A site that mixes exposed hydrophobic side chains with charged and polar groups poses a double problem: a binder has to cover the greasy surface without leaving the polar neighbors buried and unpaired. Here that site lay on the RNA polymerase sigma factor 70 region 4 type 2 domain-containing protein from Caballeronia glathei.

Target sequence: MNFAEQDKCKRPGDAEARVENGQNAGLPPYEDVLARIWAFALRLSNDEGEAARLVEQAYQRELNDSNASQTSTILLRLYKAIHSAWEHARREGKAPARDTGPKWQPSIAAKGSSLHSKIIAAVGCLPDAERVVILLSAVEGLGNDEIAVILGITLSVVSDRLIRAIRIIGEHAANWQNDRSL

Starting minibinder, 72 residues: MDDKEELKKIYQEQPDKLKKLLRRIFDLYDEIKYSGFSPEDKEEYRKRFKEFEGAFLKIVKEFSELMDKLDK

This is the structural model for those sequences.
Amino acid sequence: MNFAEQDKCKRPGDAEARVENGQNAGLPPYEDVLARIWAFALRLSNDEGEAARLVEQAYQRELNDSNASQTSTILLRLYKAIHSAWEHARREGKAPARDTGPKWQPSIAAKGSSLHSKIIAAVGCLPDAERVVILLSAVEGLGNDEIAVILGITLSVVSDRLIRAIRIIGEHAANWQNDRSL
Amino acid sequence: MDDKEELKKIYQEQPDKLKKLLRRIFDLYDEIKYSGFSPEDKEEYRKRFKEFEGAFLKIVKEFSELMDKLDK
């Protein structure tokens, strides 16, 4: 229920007042946009420092793009920029290597933790390709066609990675069923 | 043939259901992390998590069974 204090100037209803308060040199994200891309960057990255660099690079790229010739929203453009920066860093050897050694163990949340914590941890433990797709799809709520554009892959590859991600999570969940503490 | 087509349709719907449940779990988790729930709200969000968790586990199990049926 909105009250009379929900006037046009109270919040970013007149976003210019909030925007002029020092957003990144001219392309201000709305607070909701920033929160969402920050969450995505955090879950994509290995640490907060990397996430911060990805967000900063994405904003700088958006600021330097003199014209978005696409009809996509700023949110979708920022997701694409974050993914591109992350992928570039991996290609240049700036990202930590994932441990794929023969003596792996499923990296599952501590025994006795809530089921939702185990589900979140299982997503975080996905291989990079499946993790990116599940984050954009399930966490950020994008459609497969939007994901295909962001990642530069086909719809078929998006669908395959989603199915693979779900199978991997399902394998973890089968182990939780064997954990009778639940 | 109609039975196999029905199984394929159910199979294709499961990823969308799981995606929606994951979204709800992550949204609720982020809401708690960033909004600082009061102690009274703690029990409410725990109940909501349990609903999403249970549905997620059930559908993941059903999806695995469907995959086994359709693989061979």
């Amino acid at each position: 229920m909105n009250f009379a204090e929900q006037d046009k100037c109270k919040r970013p209803g007149d976003a210019e007042a909030r925007v002029e308060n020092g957003q990144n040199a001219g392309l201000p994200p709305y607070e909701d946009v920033l929160a969402r891309i920050w969450a995505f960057a955090l879950r994509l990255s290995n640490d907060e420092g990397e996430a911060a660099r990805l967000v900063e690079q994405a904003y700088q790229r958006e600021l330097n793009d003199s014209n978005a010739s696409q009809t996509s929203t700023i949110l979708l453009r920022l997701y694409k920029a974050i993914h591109s920066a992350w992928e570039h860093a991996r290609r240049e050897g700036k990202a930590p290597a994932r441990d794929t050694g023969p003596k792996w163990q499923p990296s599952i949340a501590a025994k006795g933790s809530s089921l939702h914590s185990k589900i979140i941890a299982a997503v975080g433990c996905l291989p990079d390709a499946e993790r990116v797709v599940i984050l954009l799809s399930a966490v950020e709520g994008l459609g497969n066609d939007e994901i295909a554009v962001i990642l530069g892959i086909t719809l078929s590859v998006v669908s395959d990675r989603l199915i693979r991600a779900i199978r991997i999570i399902g394998e973890h969940a089968a182990n939780w069923q064997n954990d009778r503490s639940l | 043939m109609d039975d196999k087509e029905e199984l394929k349709k159910i199979y294709q719907e499961q990823p969308d259901k799981l995606k929606k449940l994951l979204r709800r779990i992550f949204d609720l988790y982020d809401e708690i992390k960033y909004s600082g729930f009061s102690p009274e709200d703690k029990e409410e969000y725990r109940k909501r998590f349990k609903e999403f968790e249970g549905a997620f586990l059930k559908i993941v199990k059903e999806f695995s069974e469907l995959m086994d049926k359709l693989d061979k």

The binder laid two helices across a mostly helical surface. Each mutant was built on the current lead, initially the starting design, and compared with it. All structures, and every gain, loss or lack of change, were computed rather than measured.

Mutant 1 changed binder Phe26 to Ile and Phe63 to Tyr. Phe26, on the first helix, had nestled among target Arg43, Ile120, Val123 and Val139, while Phe63, on the second, had rested on target Ile166. The pair came out far behind in the prediction. No reliable binding pose emerged. Ile may have covered the hydrophobic patch poorly, but the two substitutions could not be separated.

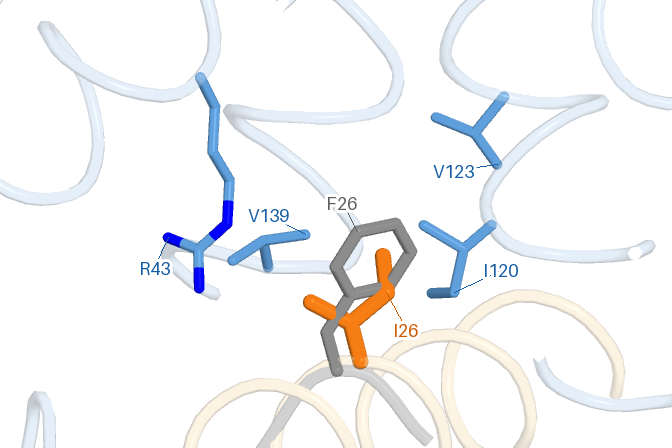
Binder Phe26 to Ile, with the old side chain gray, the new one orange, and target Arg43, Ile120, Val123 and Val139 blue. In every panel, a dashed line is a polar contact in that particular model; some don't hold up in repeat predictions, and the text doesn't count them.

Mutant 2 converted Lys19 to Tyr on the binder's first helix, where the lysine had hydrogen-bonded to target Ser137 and lain against Ala138. The substitution was predicted to be deleterious. The binder's placement became uncertain, possibly because a rigid ring could not reproduce the bond made by a flexible lysine.

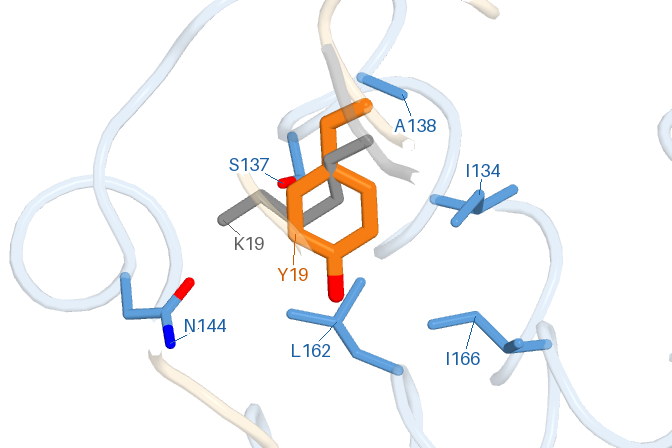
Binder Lys19 to Tyr, near target Ile134, Ser137 and Ala138.

In mutant 3, binder Arg23 to Thr replaced a first-helix residue that had touched target Ala138 and hydrogen-bonded to the Glu140 backbone, close to the like charge of target Arg36. It underperformed badly in silico and gave no dependable pose. The arginine's reach and hydrogen bond may have been worth more than any relief from repulsion.

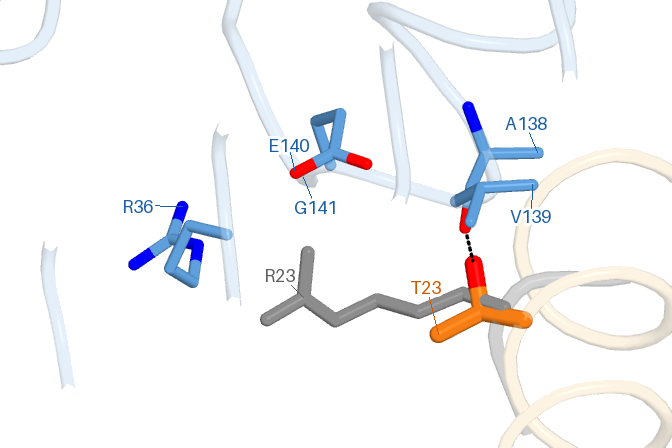
Binder Arg23 to Thr, beside target Arg36, Ala138 and Glu140.

Mutant 4 combined Tyr11 to Phe with Phe26 to Ile on the binder's first helix. Tyr11 had only grazed target Ile163, whereas Phe26 had covered the patch around target Val123. The combination was expected to reduce affinity sharply, and its contacts could not be assigned. Suspicion fell on Ile26, shared with mutant 1, although it was never tested alone.

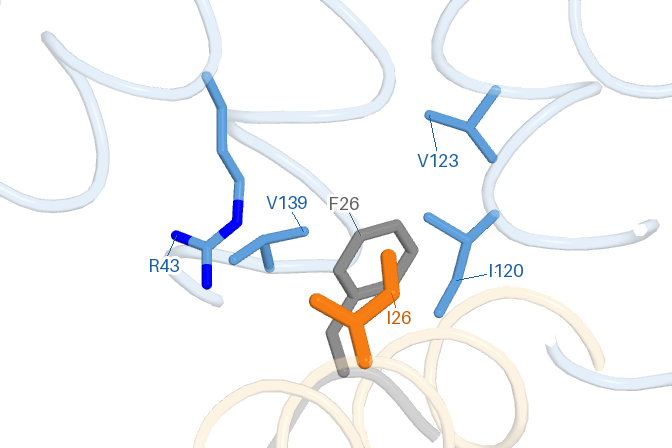
Binder Phe26 to Ile, among target Arg43, Ile120, Val123 and Val139.

Mutant 5 paired binder Arg23 to Tyr with Phe56 to Val. Arg23 had bonded to the target's Glu140 backbone, and Phe56, on the second helix, had spanned target Ile119 and Ile169. The prediction put this mutant far behind the current lead. With no trustworthy pose, a lost hydrogen bond and a gap left by the smaller valine were both plausible causes.

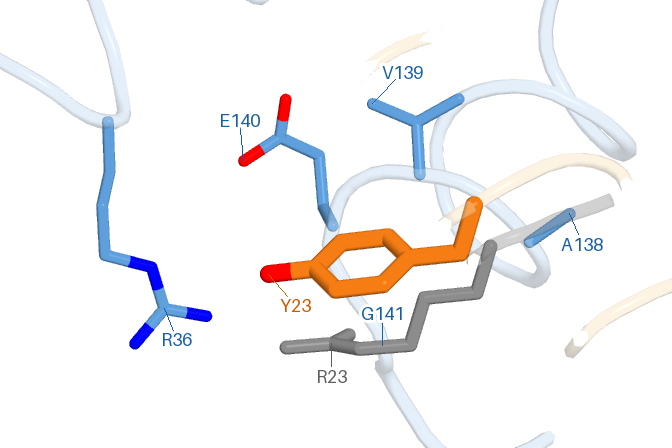
Binder Arg23 to Tyr, near target Arg36, Ala138 and Glu140.

Mutant 6 took Leu57 to Trp on the binder's second helix, where leucine had contacted target Leu115 and Gln177. This was predicted to be strongly deleterious. The complex had no well-defined arrangement, perhaps because the indole was too bulky for the space.

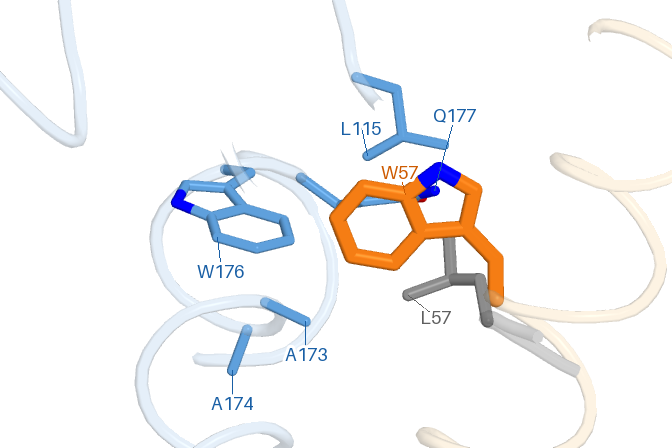
Binder Leu57 to Trp, with target Leu115, Ala173, Trp176 and Gln177.

Binder Asp30 to Arg, in mutant 7, reversed the charge of a first-helix residue that had formed a salt bridge with target Arg43. A large reduction in affinity was expected. The binder could not be placed reliably, most likely because an attractive pair had become two neighboring positive charges.

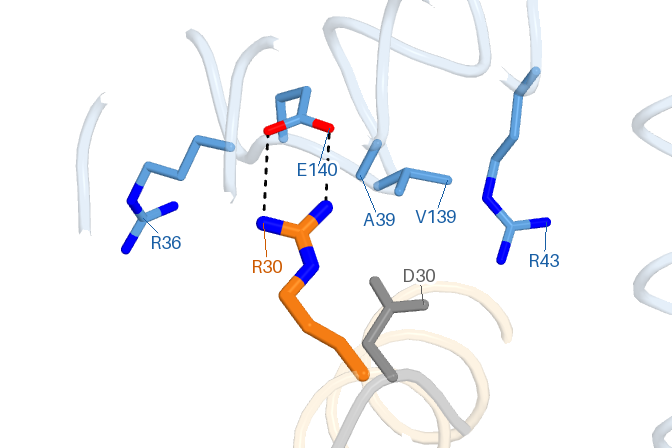
Binder Asp30 to Arg, near target Arg36, Arg43 and Glu140.

Mutant 8 carried binder Phe26 to Tyr and Phe49 to Leu. Phe26 had occupied the patch around target Ile120 and Val123, and Phe49, on the second helix, had leaned on target His116. The mutant underperformed in silico, leaving its binding geometry unsettled. Burial of a hydroxyl, loss of a ring against the histidine, or both could have been responsible.

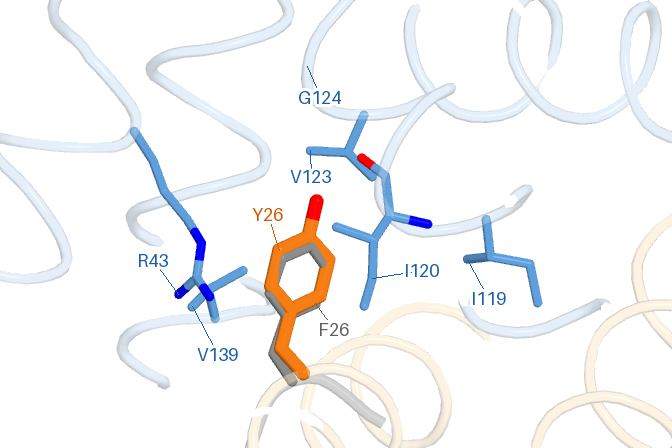
Binder Phe26 to Tyr, overlaid on the earlier design's pose, with target Arg43, Ile120, Val123 and Val139.

Mutant 9 changed only binder Phe26 to Met, at the position facing target Arg43, Ile120, Val123 and Val139. It fell far behind in the prediction, without a credible pose. Since methionine is also nonpolar, the patch seemed to need the shape of the flat ring as well as its hydrophobicity.

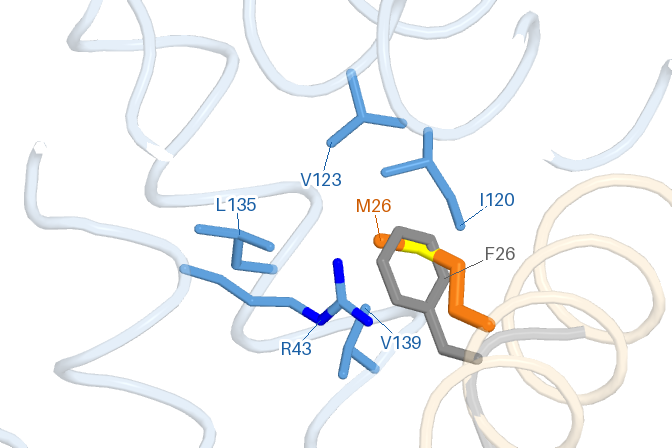
Binder Phe26 to Met, with target Arg43, Ile120, Val123, Leu135 and Val139.

Mutant 10 made the substitution Phe26 to Glu at the same binder position, between target Arg43 and its nonpolar neighbors. The predicted effect was severely deleterious. No clear pose was obtained, and any attraction to the arginine probably could not repay the cost of placing a carboxylate against isoleucine and valine.

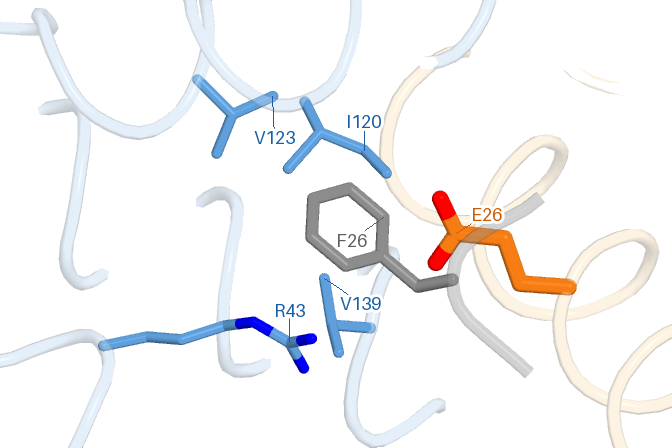
Binder Phe26 to Glu, overlaid on the earlier design's pose, with target Arg43, Ile120, Val123 and Val139.

Mutant 11 converted Glu53 to Ala on the binder's second helix. The glutamate had lain against target Leu115 and His116, hydrogen-bonding to the histidine's side chain and backbone. The substitution was expected to reduce affinity. New contacts were uncertain, but a methyl group cannot make those bonds, which may explain the loss.

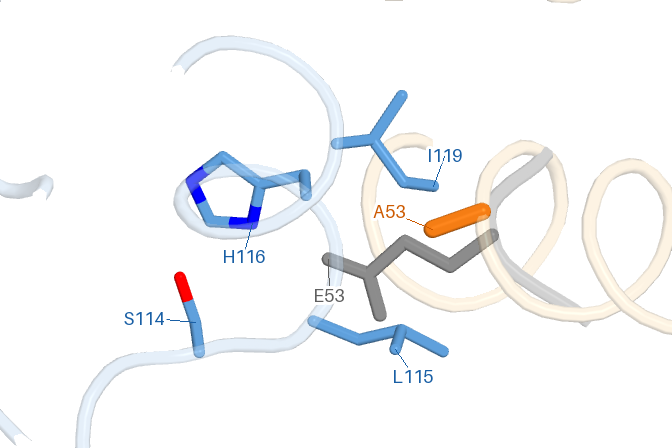
Binder Glu53 to Ala, beside target Ser114, Leu115, His116 and Ile119.

Mutant 12 joined Leu18 to Val with Tyr34 to Ser, both on the binder's first helix. Leu18 had contacted target Ile166, and Tyr34 had brushed target Trp38. This pair came out behind in the prediction. Val18 still reached Ile166, while Ser34 had no persistent partner. Either smaller side chain might have buried less surface.

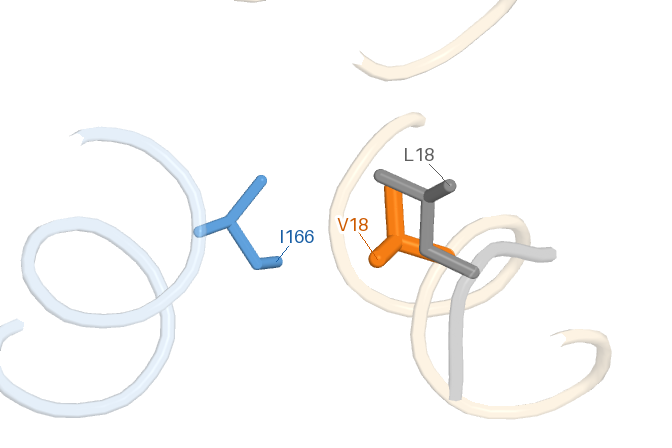
Binder Leu18 to Val, next to target Ile166.

Mutant 13 combined binder Glu53 to Ser with Phe63 to His. Glu53 had touched target Leu115 and hydrogen-bonded to His116, and Phe63 had rested on target Ile166. The mutant outperformed the starting design in silico and became the current lead, carrying both substitutions forward. Ser53 stayed against Leu115 and His116, and His63 against Ile166. Elsewhere, binder Leu57 gained contact with target Ala173, and binder Lys61 hydrogen-bonded to target Gln177. The second helix may have settled more favorably, though neither substitution could be credited alone.

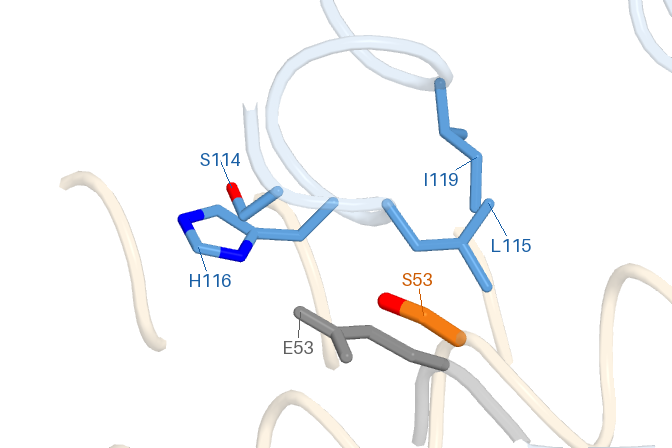
Binder Glu53 to Ser, beside target Ser114, Leu115, His116 and Ile119.

Mutant 14 took binder His63 to Leu, replacing the ring that had met target Ile166. It was predicted to be highly deleterious, and no convincing pose remained. Leucine would ordinarily suit an isoleucine neighbor, so a flat side chain may have mattered more here than hydrophobicity.

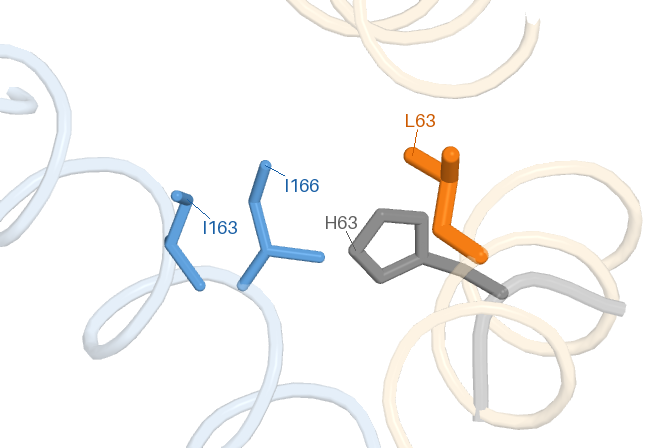
Binder His63 to Leu, near target Ile163 and Ile166.

In mutant 15, binder Ser53 to Asn lengthened the side chain lying against target Leu115 and His116. It underperformed the current lead by a wide margin in silico. Asn53 kept both neighbors and also reached target Ile119, so the contacts gave no obvious explanation. An amide left unpaired against nonpolar surface was one possibility.

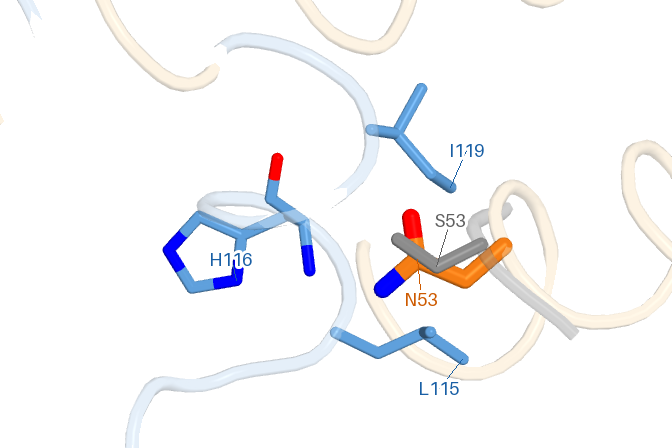
Binder Ser53 to Asn, with target Leu115, His116 and Ile119.

Mutant 16 changed binder Leu18 to Phe and Val60 to Leu. Leu18 had sat against target Ile166, while Val60, on the second helix, had skimmed target Gly170 and Ala173. Together the substitutions were expected to reduce affinity greatly. Phe18 now met target Ile134, Ile166 and Ile169, and Leu60 met Ile169 and Gly170. However, binder Leu22 shifted from target Ile134 to Val123, binder Leu57 left target Ala173, and binder Lys61 lost its bond to target Gln177. The added bulk seemed to have made local contacts at the expense of the wider fit.

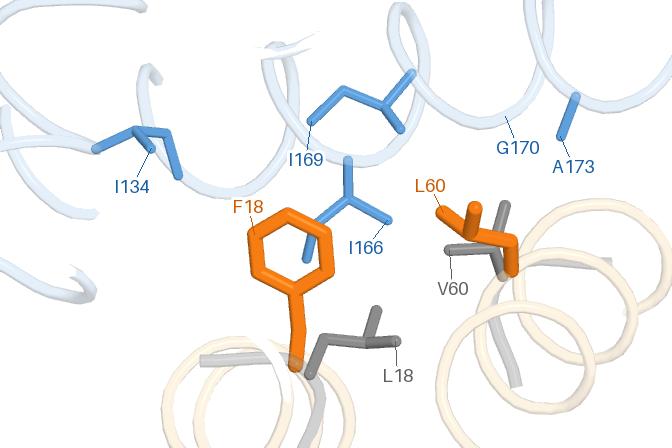
Binder Val60 to Leu and Leu18 to Phe, with target Ile134, Ile166, Ile169, Gly170 and Ala173.

Mutant 17 converted binder Leu57 to Val, where the leucine had been touching target Leu115, Ala173 and Trp176. The substitution was predicted to be beneficial, and this mutant became the current lead. Val57 retained Leu115 and Trp176, and binder Val60 settled onto target Gly170. Binder Lys61 gave up target Gln177 and hydrogen-bonded to target Asn178 and the Trp176 backbone. A shorter side chain may have let the helix sit closer, consistent with the result for tryptophan at this position.

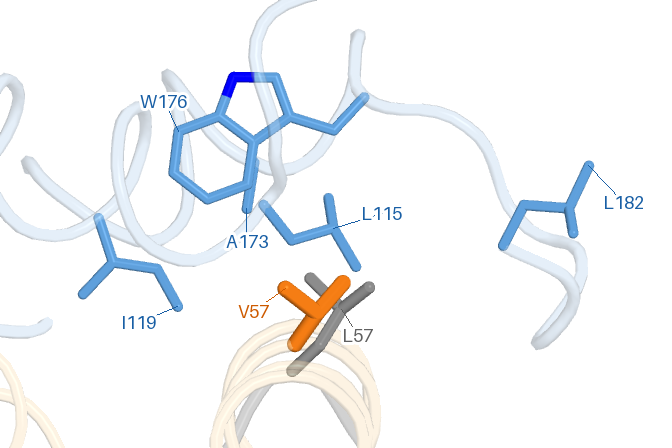
Binder Leu57 to Val, among target Leu115, Ala173 and Trp176.

Mutant 18 paired binder Ser35 to Ala, on the first helix, with His63 to Phe. In the current lead, these residues had made only glancing contact with target Cys9 and Ile166, respectively. The pair was predicted to be roughly neutral and was not carried forward. Ala35 had no lasting contact, while Phe63 lay against target Ile163, Ile166 and Arg167. Binder Tyr11 also engaged Ile163, and binder Asp71 formed a salt bridge with Arg167. Why these additions brought no gain was unclear, but position 63 appeared to accept either ring.

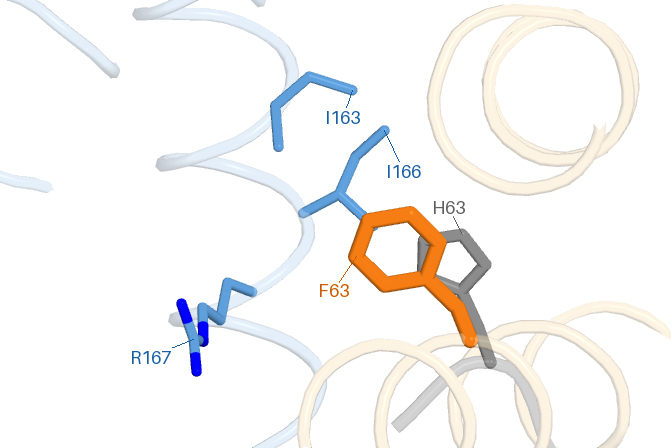
Binder His63 to Phe, near target Ile163, Ile166 and Arg167.

The best design overall was mutant 17, which carried Glu53 to Ser, Leu57 to Val and Phe63 to His, all on the binder's second helix. It came out far ahead of the starting design in the prediction, with a confidently modelled interface.

Final sequence: MDDKEELKKIYQEQPDKLKKLLRRIFDLYDEIKYSGFSPEDKEEYRKRFKEFSGAFVKIVKEHSELMDKLDK

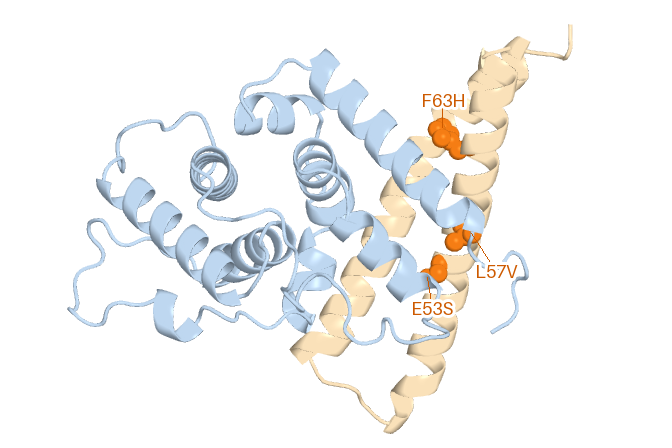
The whole final complex, with the target pale blue, the binder pale orange and the side chains that differ from the start as orange spheres.

On the binder's first helix, the predictions favored Phe26 against target Arg43, Ile120, Val123 and Val139, an acidic residue at position 30 opposite Arg43, and the long hydrogen-bond donors Lys19 and Arg23, although Arg23 was not among the final design's main contacts. Binder Pro15, Leu22, Ile25 and Tyr29 supplied further packing, as did Phe49, Phe56, Val60 and Met67 on the second helix, but none of these was tested alone.

On the second helix, the predictions favored a compact fit. Position 53 suited a small polar serine, which hydrogen-bonded to the target's His116 backbone in the final model. Position 57 suited a short hydrophobic side chain against target Leu115 and Trp176, with binder Lys61 making hydrogen bonds nearby, and position 63 suited a His or Phe ring near target Ile166. The predictions argued against replacing binder Phe26, putting a positive charge at 30, or using Ala or Asn at 53, Trp at 57 or Leu at 63. They also disfavored enlarging positions 18 and 60 together, even though the larger side chains touched more of the target.